# Shaping a minibinder against an actinomycete sigma factor

The target, an RNA polymerase sigma factor from Actinomycetes, possibly just one domain: MIASSDDEAVTDLALAAARGSKRALEAFIKATQQDVWRFVAYLSDVGNADDLTQETFLRAIGAIERFSGHSSGRTWLLAIARRVVADHIRRAQTRPRTTSDAYPERMLNADRHARGFEDLVEVKTMIANLAAEQREALLLTQLLGLPYADAAAVCGCPVGTIRSRVARARDALLADTEHDHLTG

The starting binder, 70 residues long: DFEEIWKKLQKIAEEMKEKFEKKYEEFKKDPDNSDQSEEEFKEEKIRMIFELADLFEEFDRYFEKYEKSQ

The two are predicted to dock like this:
């Protein structure tokens, strides 16, 4: 957990990019692209994640001149990513789904005895089965390491709401692992 | 090929889970453990869940690119 100093460096890149530095903009994108990709992949699916990441950065590039540093650069960018995913889901008019259904059934059945295989499929499914708002809060805080206040800013809700969503998401994940194959 | 990559990832996931279970069993044997220490172990379990999910997401990404090249 060294996020505060790295987060300041990323925010400095965003501020320099806001002032017109192309080099800072490229560095900002490189420093944040994996976070964006992970966030959109878990909120939607892997099949769309590259396109949603690209759309996020296209919007960010168009908006970076207005970035003022009132939030961290990561928080600002992830708020854009959240909107991009929300727009995508609304256009598809379907629930977000995992890509686990894309795997050949032969691979799943042939490796049923391996606990690691069952854990991988089950873990992805458990995250995808969380309520969308709970999954979002968990991803921002536990996967991406944002402070709860910053996650609240991304989601546009009070910090207490983030705390309760994270707690419920954690409880749901832990209950599934105790019920399921991960506990044996 | 994909089946071999998949099995390699499964082995890595199994090793990660075994390390976690070994640490949990050692934790349970400590007589000074408390409900607060159990919360710390729940946090580590959540971290392991995301590490496993990241392995799966990387395989998903690789599989997607392979299907597009067909």
């Amino acid at each position: 957990m060294i996020a505060s100093s790295d987060d300041e460096a990323v925010t400095d890149l965003a501020l320099a990019a806001a002032r017109g530095s192309k080099r800072a903009l490229e560095a900002f994108i490189k420093a944040t692209q994996q976070d964006v990709w992970r966030f959109v992949a878990y909120l939607s699916d892997v099949g769309n994640a590259d396109d949603l990441t690209q759309e996020t950065f296209l919007r960010a590039i168009g908006a970076i001149e207005r970035f003022s540093g009132h939030s961290s650069g990561r928080t600002w960018l992830l708020a854009i990513a959240r909107r991009v995913v929300a727009d995508h889901i609304r256009r598809a008019q379907t629930r977000p789904r995992t890509t686990s259904d894309a795997y050949p059934e032969r691979m799943l059945n042939a490796d049923r005895h391996a606990r690691g295989f069952e854990d991988l499929v089950e873990v992805k499914t458990m995250i995808a089965n969380l309520a969308a708002e709970q999954r979002e809060a968990l991803l921002l805080t536990q996967l991406l390491g944002l402070p709860y206040a910053d996650a609240a800013a991304v989601c546009g809700c009070p910090v207490g709401t983030i705390r309760s969503r994270v707690a419920r998401a954690r409880d749901a994940l832990l209950a599934d692992t105790e019920h399921d194959h991960l506990t044996g | 090929d994909f089946e071999e990559i998949w099995k390699k990832l499964q082995k890595i996931a199994e090793e990660m889970k075994e390390k976690f279970e070994k640490k949990y069993e050692e934790f349970k044997k400590d007589p000074d453990n408390s409900d607060q220490s159990e919360e710390e172990f729940k946090e580590e379990k959540i971290r392991m869940i995301f590490e496993l999910a990241d392995l799966f997401e990387e395989f998903d990404r690789y599989f997607e690119k392979y299907e597009k090249s067909q």

The site on the target is mostly helical. It includes hydrophobic and aromatic residues (W37, Y42, V46, L120, V123, L138, L143, L173, L174), charged ones (R38, R112, D119, K124, R170) and a loop carrying F117. All structures and binding outcomes here are computed rather than measured.

Each variant is built on the running best and compared with it. The first running best is the starting binder, which the model cannot place on the target with confidence.

1. Might the K17L variant be expected to bind the target more poorly? No, predicted binding is similar. Leucine replaces a charged side chain in the binder's first helix, but the binding position stays uncertain, so no contacts can be trusted. The change is not kept.

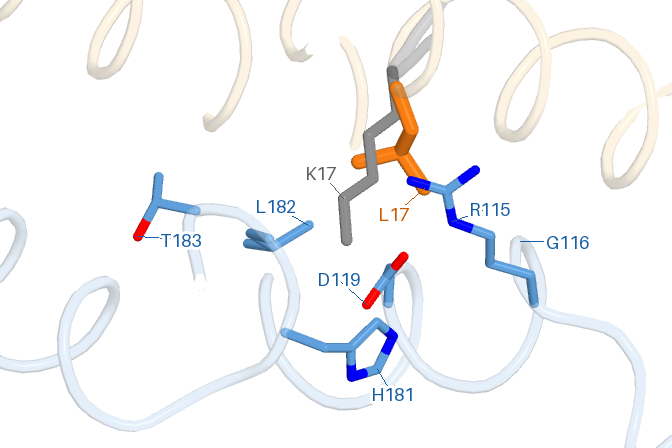
K17L near target R115, G116 and D119, with the old side chain in gray, the new one in orange and target residues in blue. Dashes in these pictures mark polar contacts in a single prediction; the text goes by what most predictions agree on, which may be fewer bonds.

2. Does F2L + K65R enhance, reduce or preserve affinity? The pair is predicted to be affinity-neutral. In this variant, binder R65 in the second helix forms a salt bridge with target D50, while L2 at the start of the first finds no consistent partner. The bridge brings no overall gain, and neither change is kept.

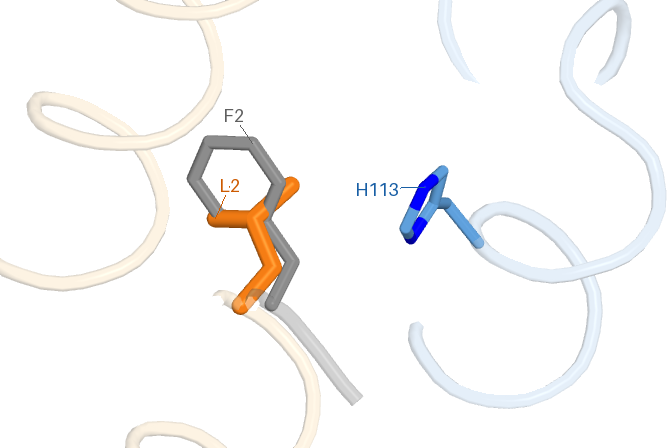
F2L near target H113, with the old binder laid onto the new pose.

3. With K7V, does the binder become less sticky toward the target? No, it is modelled as about equally sticky. Trading this first-helix lysine for a small hydrophobic residue leaves the binder's placement unresolved. The starting design remains the running best.

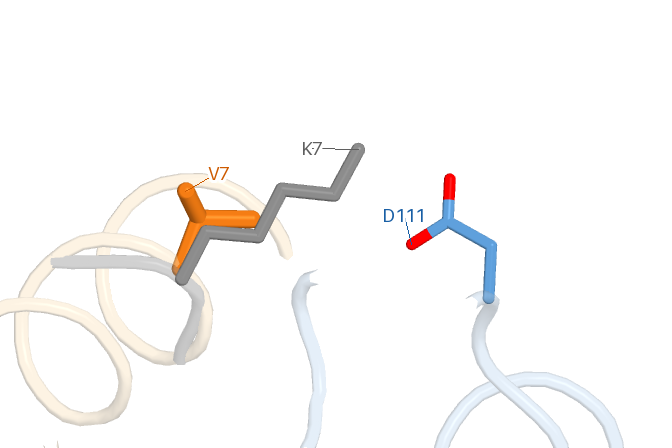
K7V near target D111.

4. Would you expect A53Q + F56Y to loosen the binder's hold? Yes, the predicted hold loosens. Both changes add polar groups to the second helix, and glutamine also adds bulk. Without a reliable pose, contacts cannot explain the loss or assign it to either change. Both are dropped.

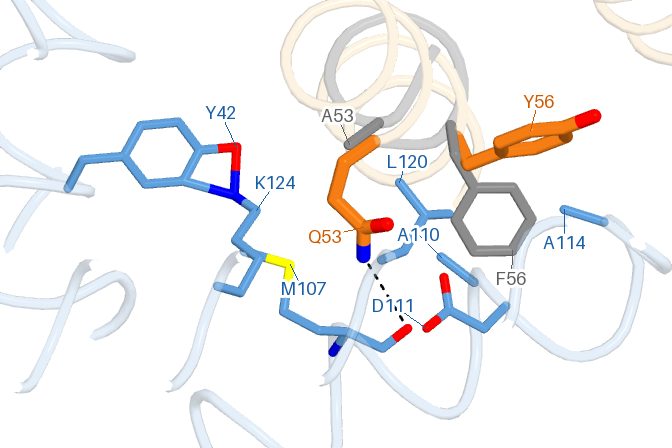
A53Q + F56Y near target Y42, L120 and K124, with the old binder laid onto the new pose.

5. Should E57I be expected to weaken binding? No, it should bind better. The binder now has a credible pose, with I57 on its second helix nestled against target W37, Y42 and V46. Isoleucine plausibly suits this aromatic, greasy patch because it can be buried without the cost of stripping water from a glutamate. This variant becomes the running best.

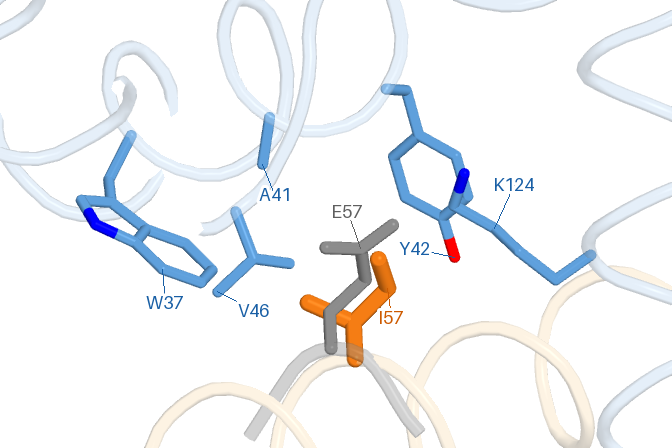
E57I among target W37, A41, Y42, V46 and K124.

6. How would you categorise the effect of I46L on affinity? It is computed to be neutral. Binder I46, earlier in the second helix, rests on target L173 and L174. Leucine keeps those partners and reaches R170, while binder F50 loses touch with target L139. The similar hydrophobic side chains seem about interchangeable, and I46 stays.

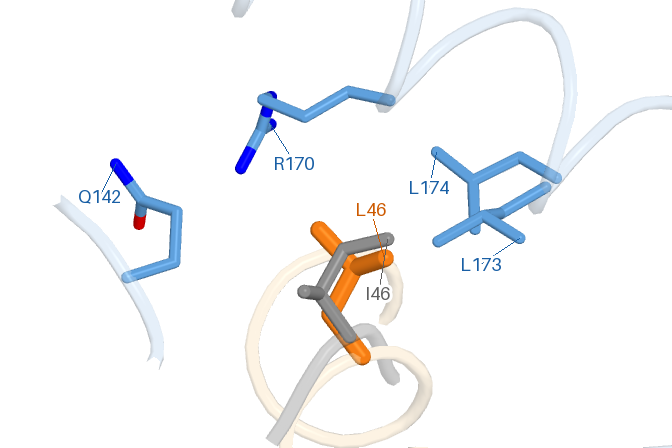
I46L beside target Q142, R170, L173 and L174.

7. Does D54S make the binder less sticky? Yes, it is predicted to be less sticky. Binder D54, in the second helix, forms a salt bridge with target R38 and hydrogen bonds with target Y42. Serine keeps the hydrogen bonding but loses the bridge. The likely problem is that it gives up an interaction and offers nothing in exchange. D54 is retained.

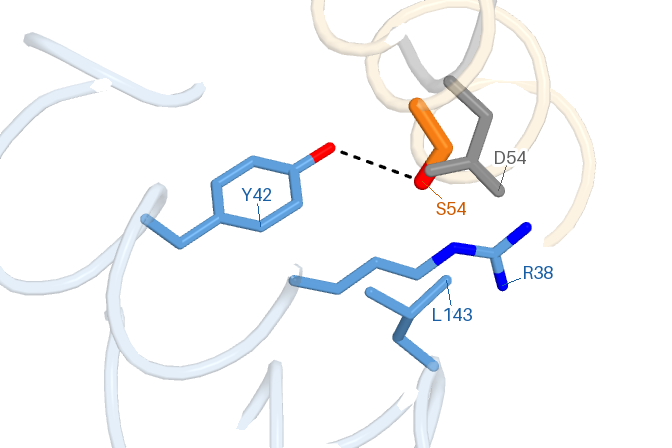
D54S beside target R38, Y42 and L143.

8. Would E14S loosen the hold on the target? No, the modelled hold is about the same. Binder E14, in the first helix, sits near the like-charged target D119, whereas serine makes no lasting contact. Binder D60 also gains a salt bridge with target K124. Both effects look helpful, so the contacts do not explain the flat result. The change is set aside.

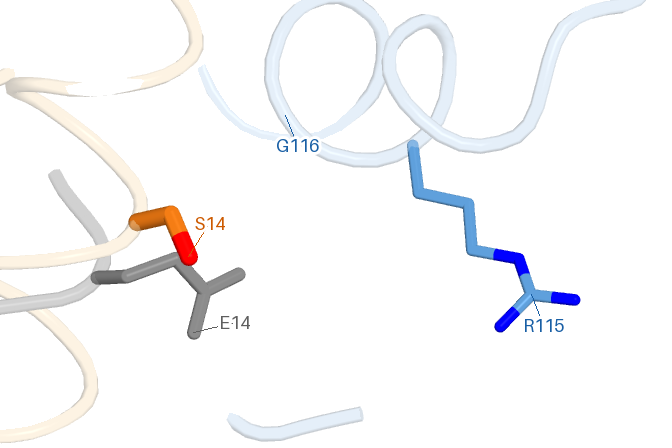
E14S near target R115 and G116.

9. Might W6Y bind more poorly? No, similar binding is expected. Binder W6, in the first helix, leans on target F117. Tyrosine does too, and adds packing against target M107 and a hydrogen bond to its backbone. Elsewhere, binder I49 and F59 gain contacts, while binder M48 leaves target L182. Either aromatic ring appears to serve, and W6 stays.

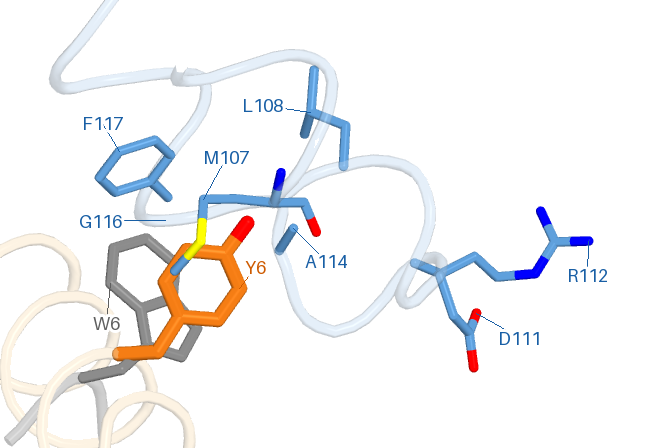
W6Y among target M107, R112 and F117.

10. Is I46R affinity-enhancing, affinity-reducing or neutral? It is predicted to reduce affinity sharply. The isoleucine lies against target L173 and L174, and with arginine the binder no longer has a dependable pose. A positive charge is probably a poor match for these leucines, especially with target R170 nearby. The change is rejected.

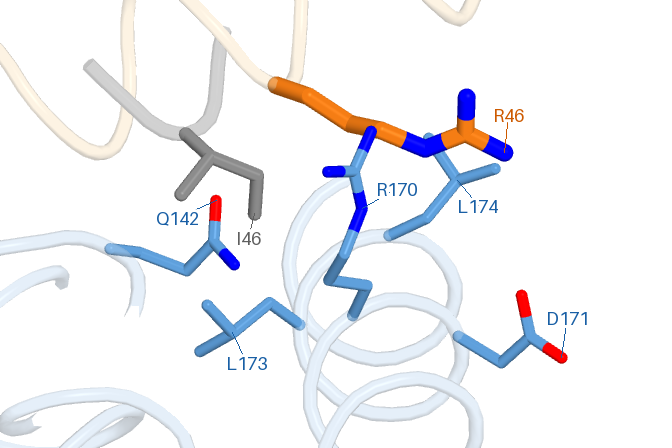
I46R near target R170, D171, L173 and L174.

11. With F56E, does the binder lose stickiness? No, it is predicted to become stickier. Binder F56, in the second helix, touches target Y103, L120 and K124. With glutamate the pose shifts: E56 lies against target V121 and K124 and hydrogen-bonds to the backbone of V123 and K124. Binder Q10 and I49 gain packing, L52 moves from target L120 to V121, and K17 loses its salt bridge with target D119. An acid able to accept hydrogen bonds may suit the surroundings of that lysine better than a ring, though the shift complicates the explanation. The running best now carries E57I + F56E.

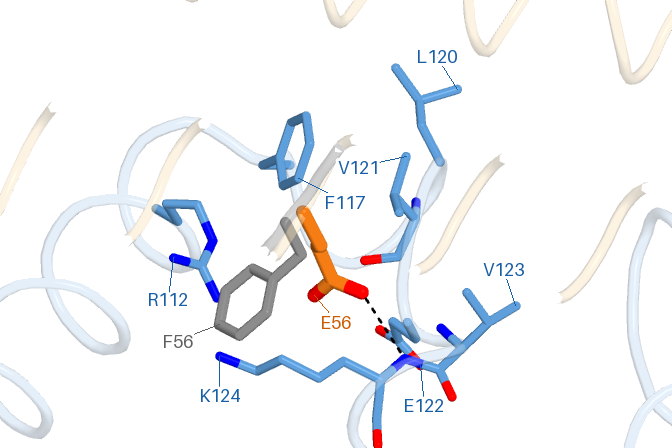
F56E among target R112, L120, V121, V123 and K124.

12. Would you expect A53V to loosen the hold? No, the computed hold is about unchanged. Binder A53 sits against target Y42, and valine extends the contact to K124. Binder E56 gains a salt bridge with that lysine and F50 a backbone hydrogen bond to target Y42. However, binder I49 leaves target L173 and T177, and I57 leaves K124. The gains and losses may cancel, and A53 stays.

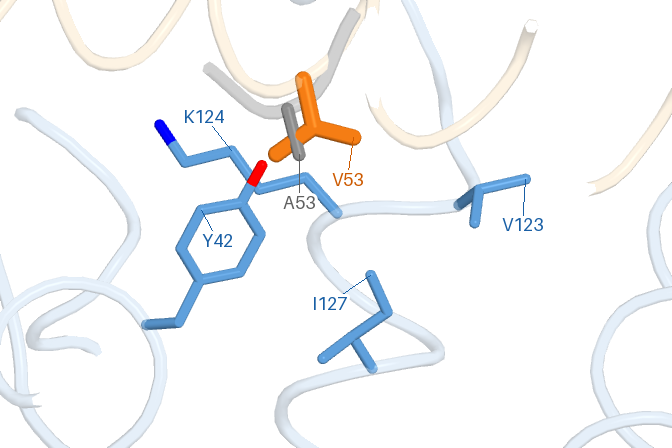
A53V beside target Y42, V123, K124 and I127.

13. Might F50M + D54I bind the target more poorly? No, better binding is expected. At binder position 50, methionine keeps phenylalanine's contacts with target L138, Q142 and L143 but lets go of I127 and L139. Binder I54 gives up aspartate's bonds to target R38 and Y42 and settles against L143.

Nearby, binder I46 reaches target Q142, A53 gains a backbone hydrogen bond to target Y42, and I57 meets target A41, while Q10, I49 and I57 each shed some packing. Unlike serine, isoleucine at 54 offers hydrophobic contact in exchange for the salt bridge, and flexible methionine may fit well beside it. Neither change is tested alone, so the credit belongs to the pair. Both join the running best.

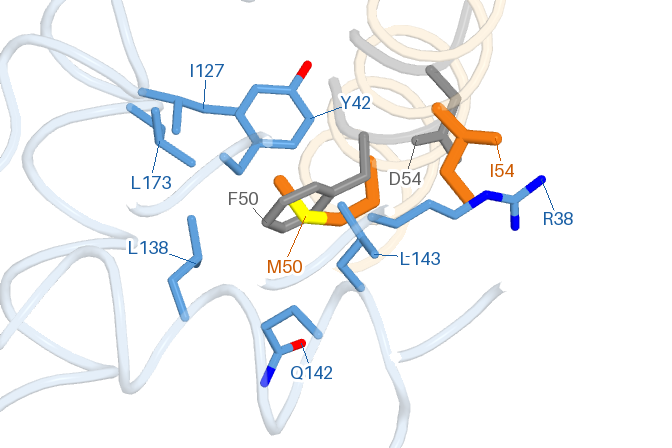
F50M + D54I among target R38, Y42, L138, Q142 and L143.

14. On this new background, how would you categorise I46L? It is again affinity-neutral in the prediction. Leucine keeps target Q142 and R170 but loses L173 and L174, while binder I49, F59 and F63 pick up target T177, F117 and D111, respectively. The contacts are redistributed without a clear benefit, so I46 remains.

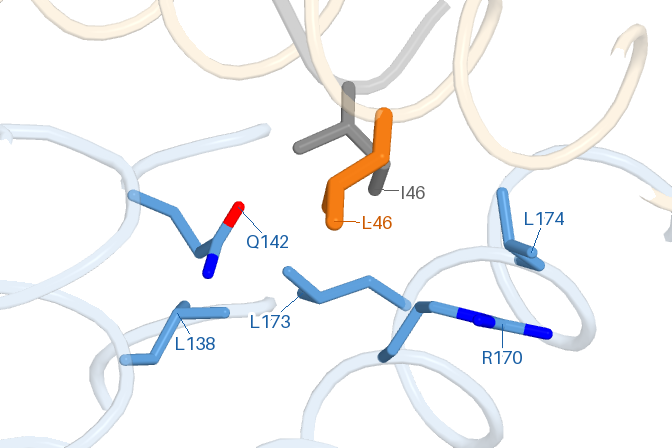
I46L beside target L138, Q142, R170, L173 and L174.

15. Does A53Y + E64H leave the binder less sticky? Yes, it is modelled as far less sticky. Binder Y53 spreads across target Y42, V123, K124 and I127, but alanine's backbone hydrogen bond to Y42 is gone. Late in the second helix, H64 lies against target V46 and G47, which glutamate only grazes. The pose shifts, with binder K17 meeting target D119, I46 leaving target Q142, and I57 leaving target A41 and V46. The large ring at 53 may wedge the helix out of place, although histidine could share the blame. Neither change is kept.

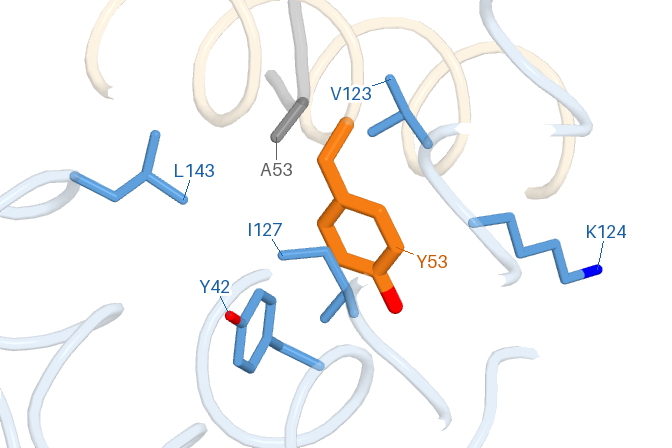
A53Y among target Y42, V123, K124, I127 and L143.

16. Would L52R + F59Y loosen the hold? Yes, a looser hold is predicted. Both second-helix positions keep their partners: target L120 and V123 for 52, and target R112 for 59. Binder W6, E56 and F63 even gain contacts, so the contacts alone do not explain the loss. Placing arginine's charge against hydrophobic residues is a plausible cost, but the tyrosine cannot be cleared. Both are dropped.

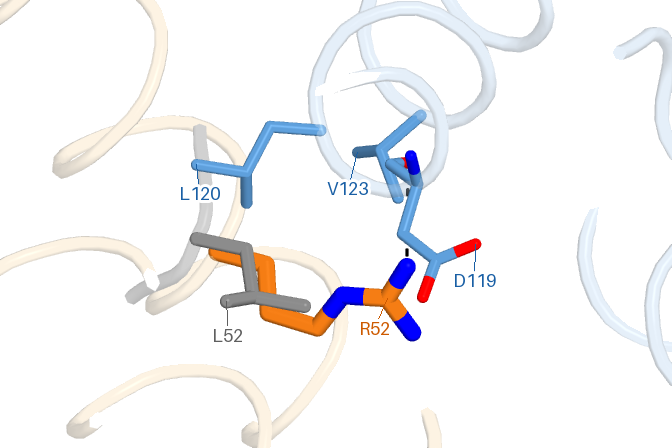
L52R beside target D119, L120 and V123.

17. Might E67A be expected to bind more poorly? No, predicted binding is similar. Near the binder's C-terminus, E67 just brushes target Y103, while alanine sits against it. Binder F59 gains target F117, and F63 gains target D111 and R115. These peripheral contacts seem to add little, and the change is not kept.

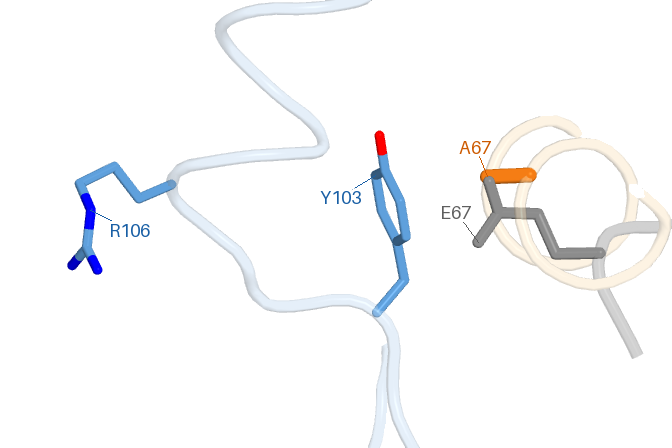
E67A near target Y103 and R106.

The best design overall comes from variant 13 and carries F50M + D54I + F56E + E57I. It has a confidently modelled interface and is predicted to bind far better than the start.

Its sequence: DFEEIWKKLQKIAEEMKEKFEKKYEEFKKDPDNSDQSEEEFKEEKIRMIMELAILEIEFDRYFEKYEKSQ

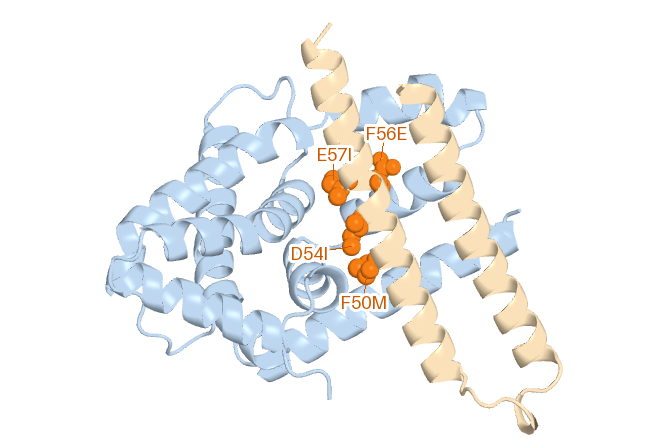
The whole final complex, with the target in pale blue, the binder in pale orange and side chains that differ from the start as orange spheres.

What does this target want from a binder? The predictions favor a hydrophobic stripe along the second helix. Binder position 57 benefits from isoleucine against target W37, A41, Y42 and V46. Methionine at 50 and isoleucine at 54 work as a pair around target L143. Position 46 takes isoleucine or leucine near target R170, L173 and L174, while binder I49 and L52 cover target V123 and its neighbours. Position 53, against target Y42, accommodates a small residue such as alanine or valine.

Beside that stripe, the predictions favor glutamate at 56. In the final model, binder E56 and D60 form salt bridges with target R112 and K124, and binder E58 pairs with target R38, though 58 and 60 are never varied. The first helix supplies an aromatic ring at 6 against target F117 and a salt bridge from K17 to target D119.

The predictions argue against arginine at 46, and against removing the acid at 54 without supplying packing in its place. Bulky residues at 53 and arginine at 52 also look risky, but each is tested only alongside another change. Extra contacts near the binder's ends bring no clear predicted gain: all the changes that help lie between positions 50 and 57.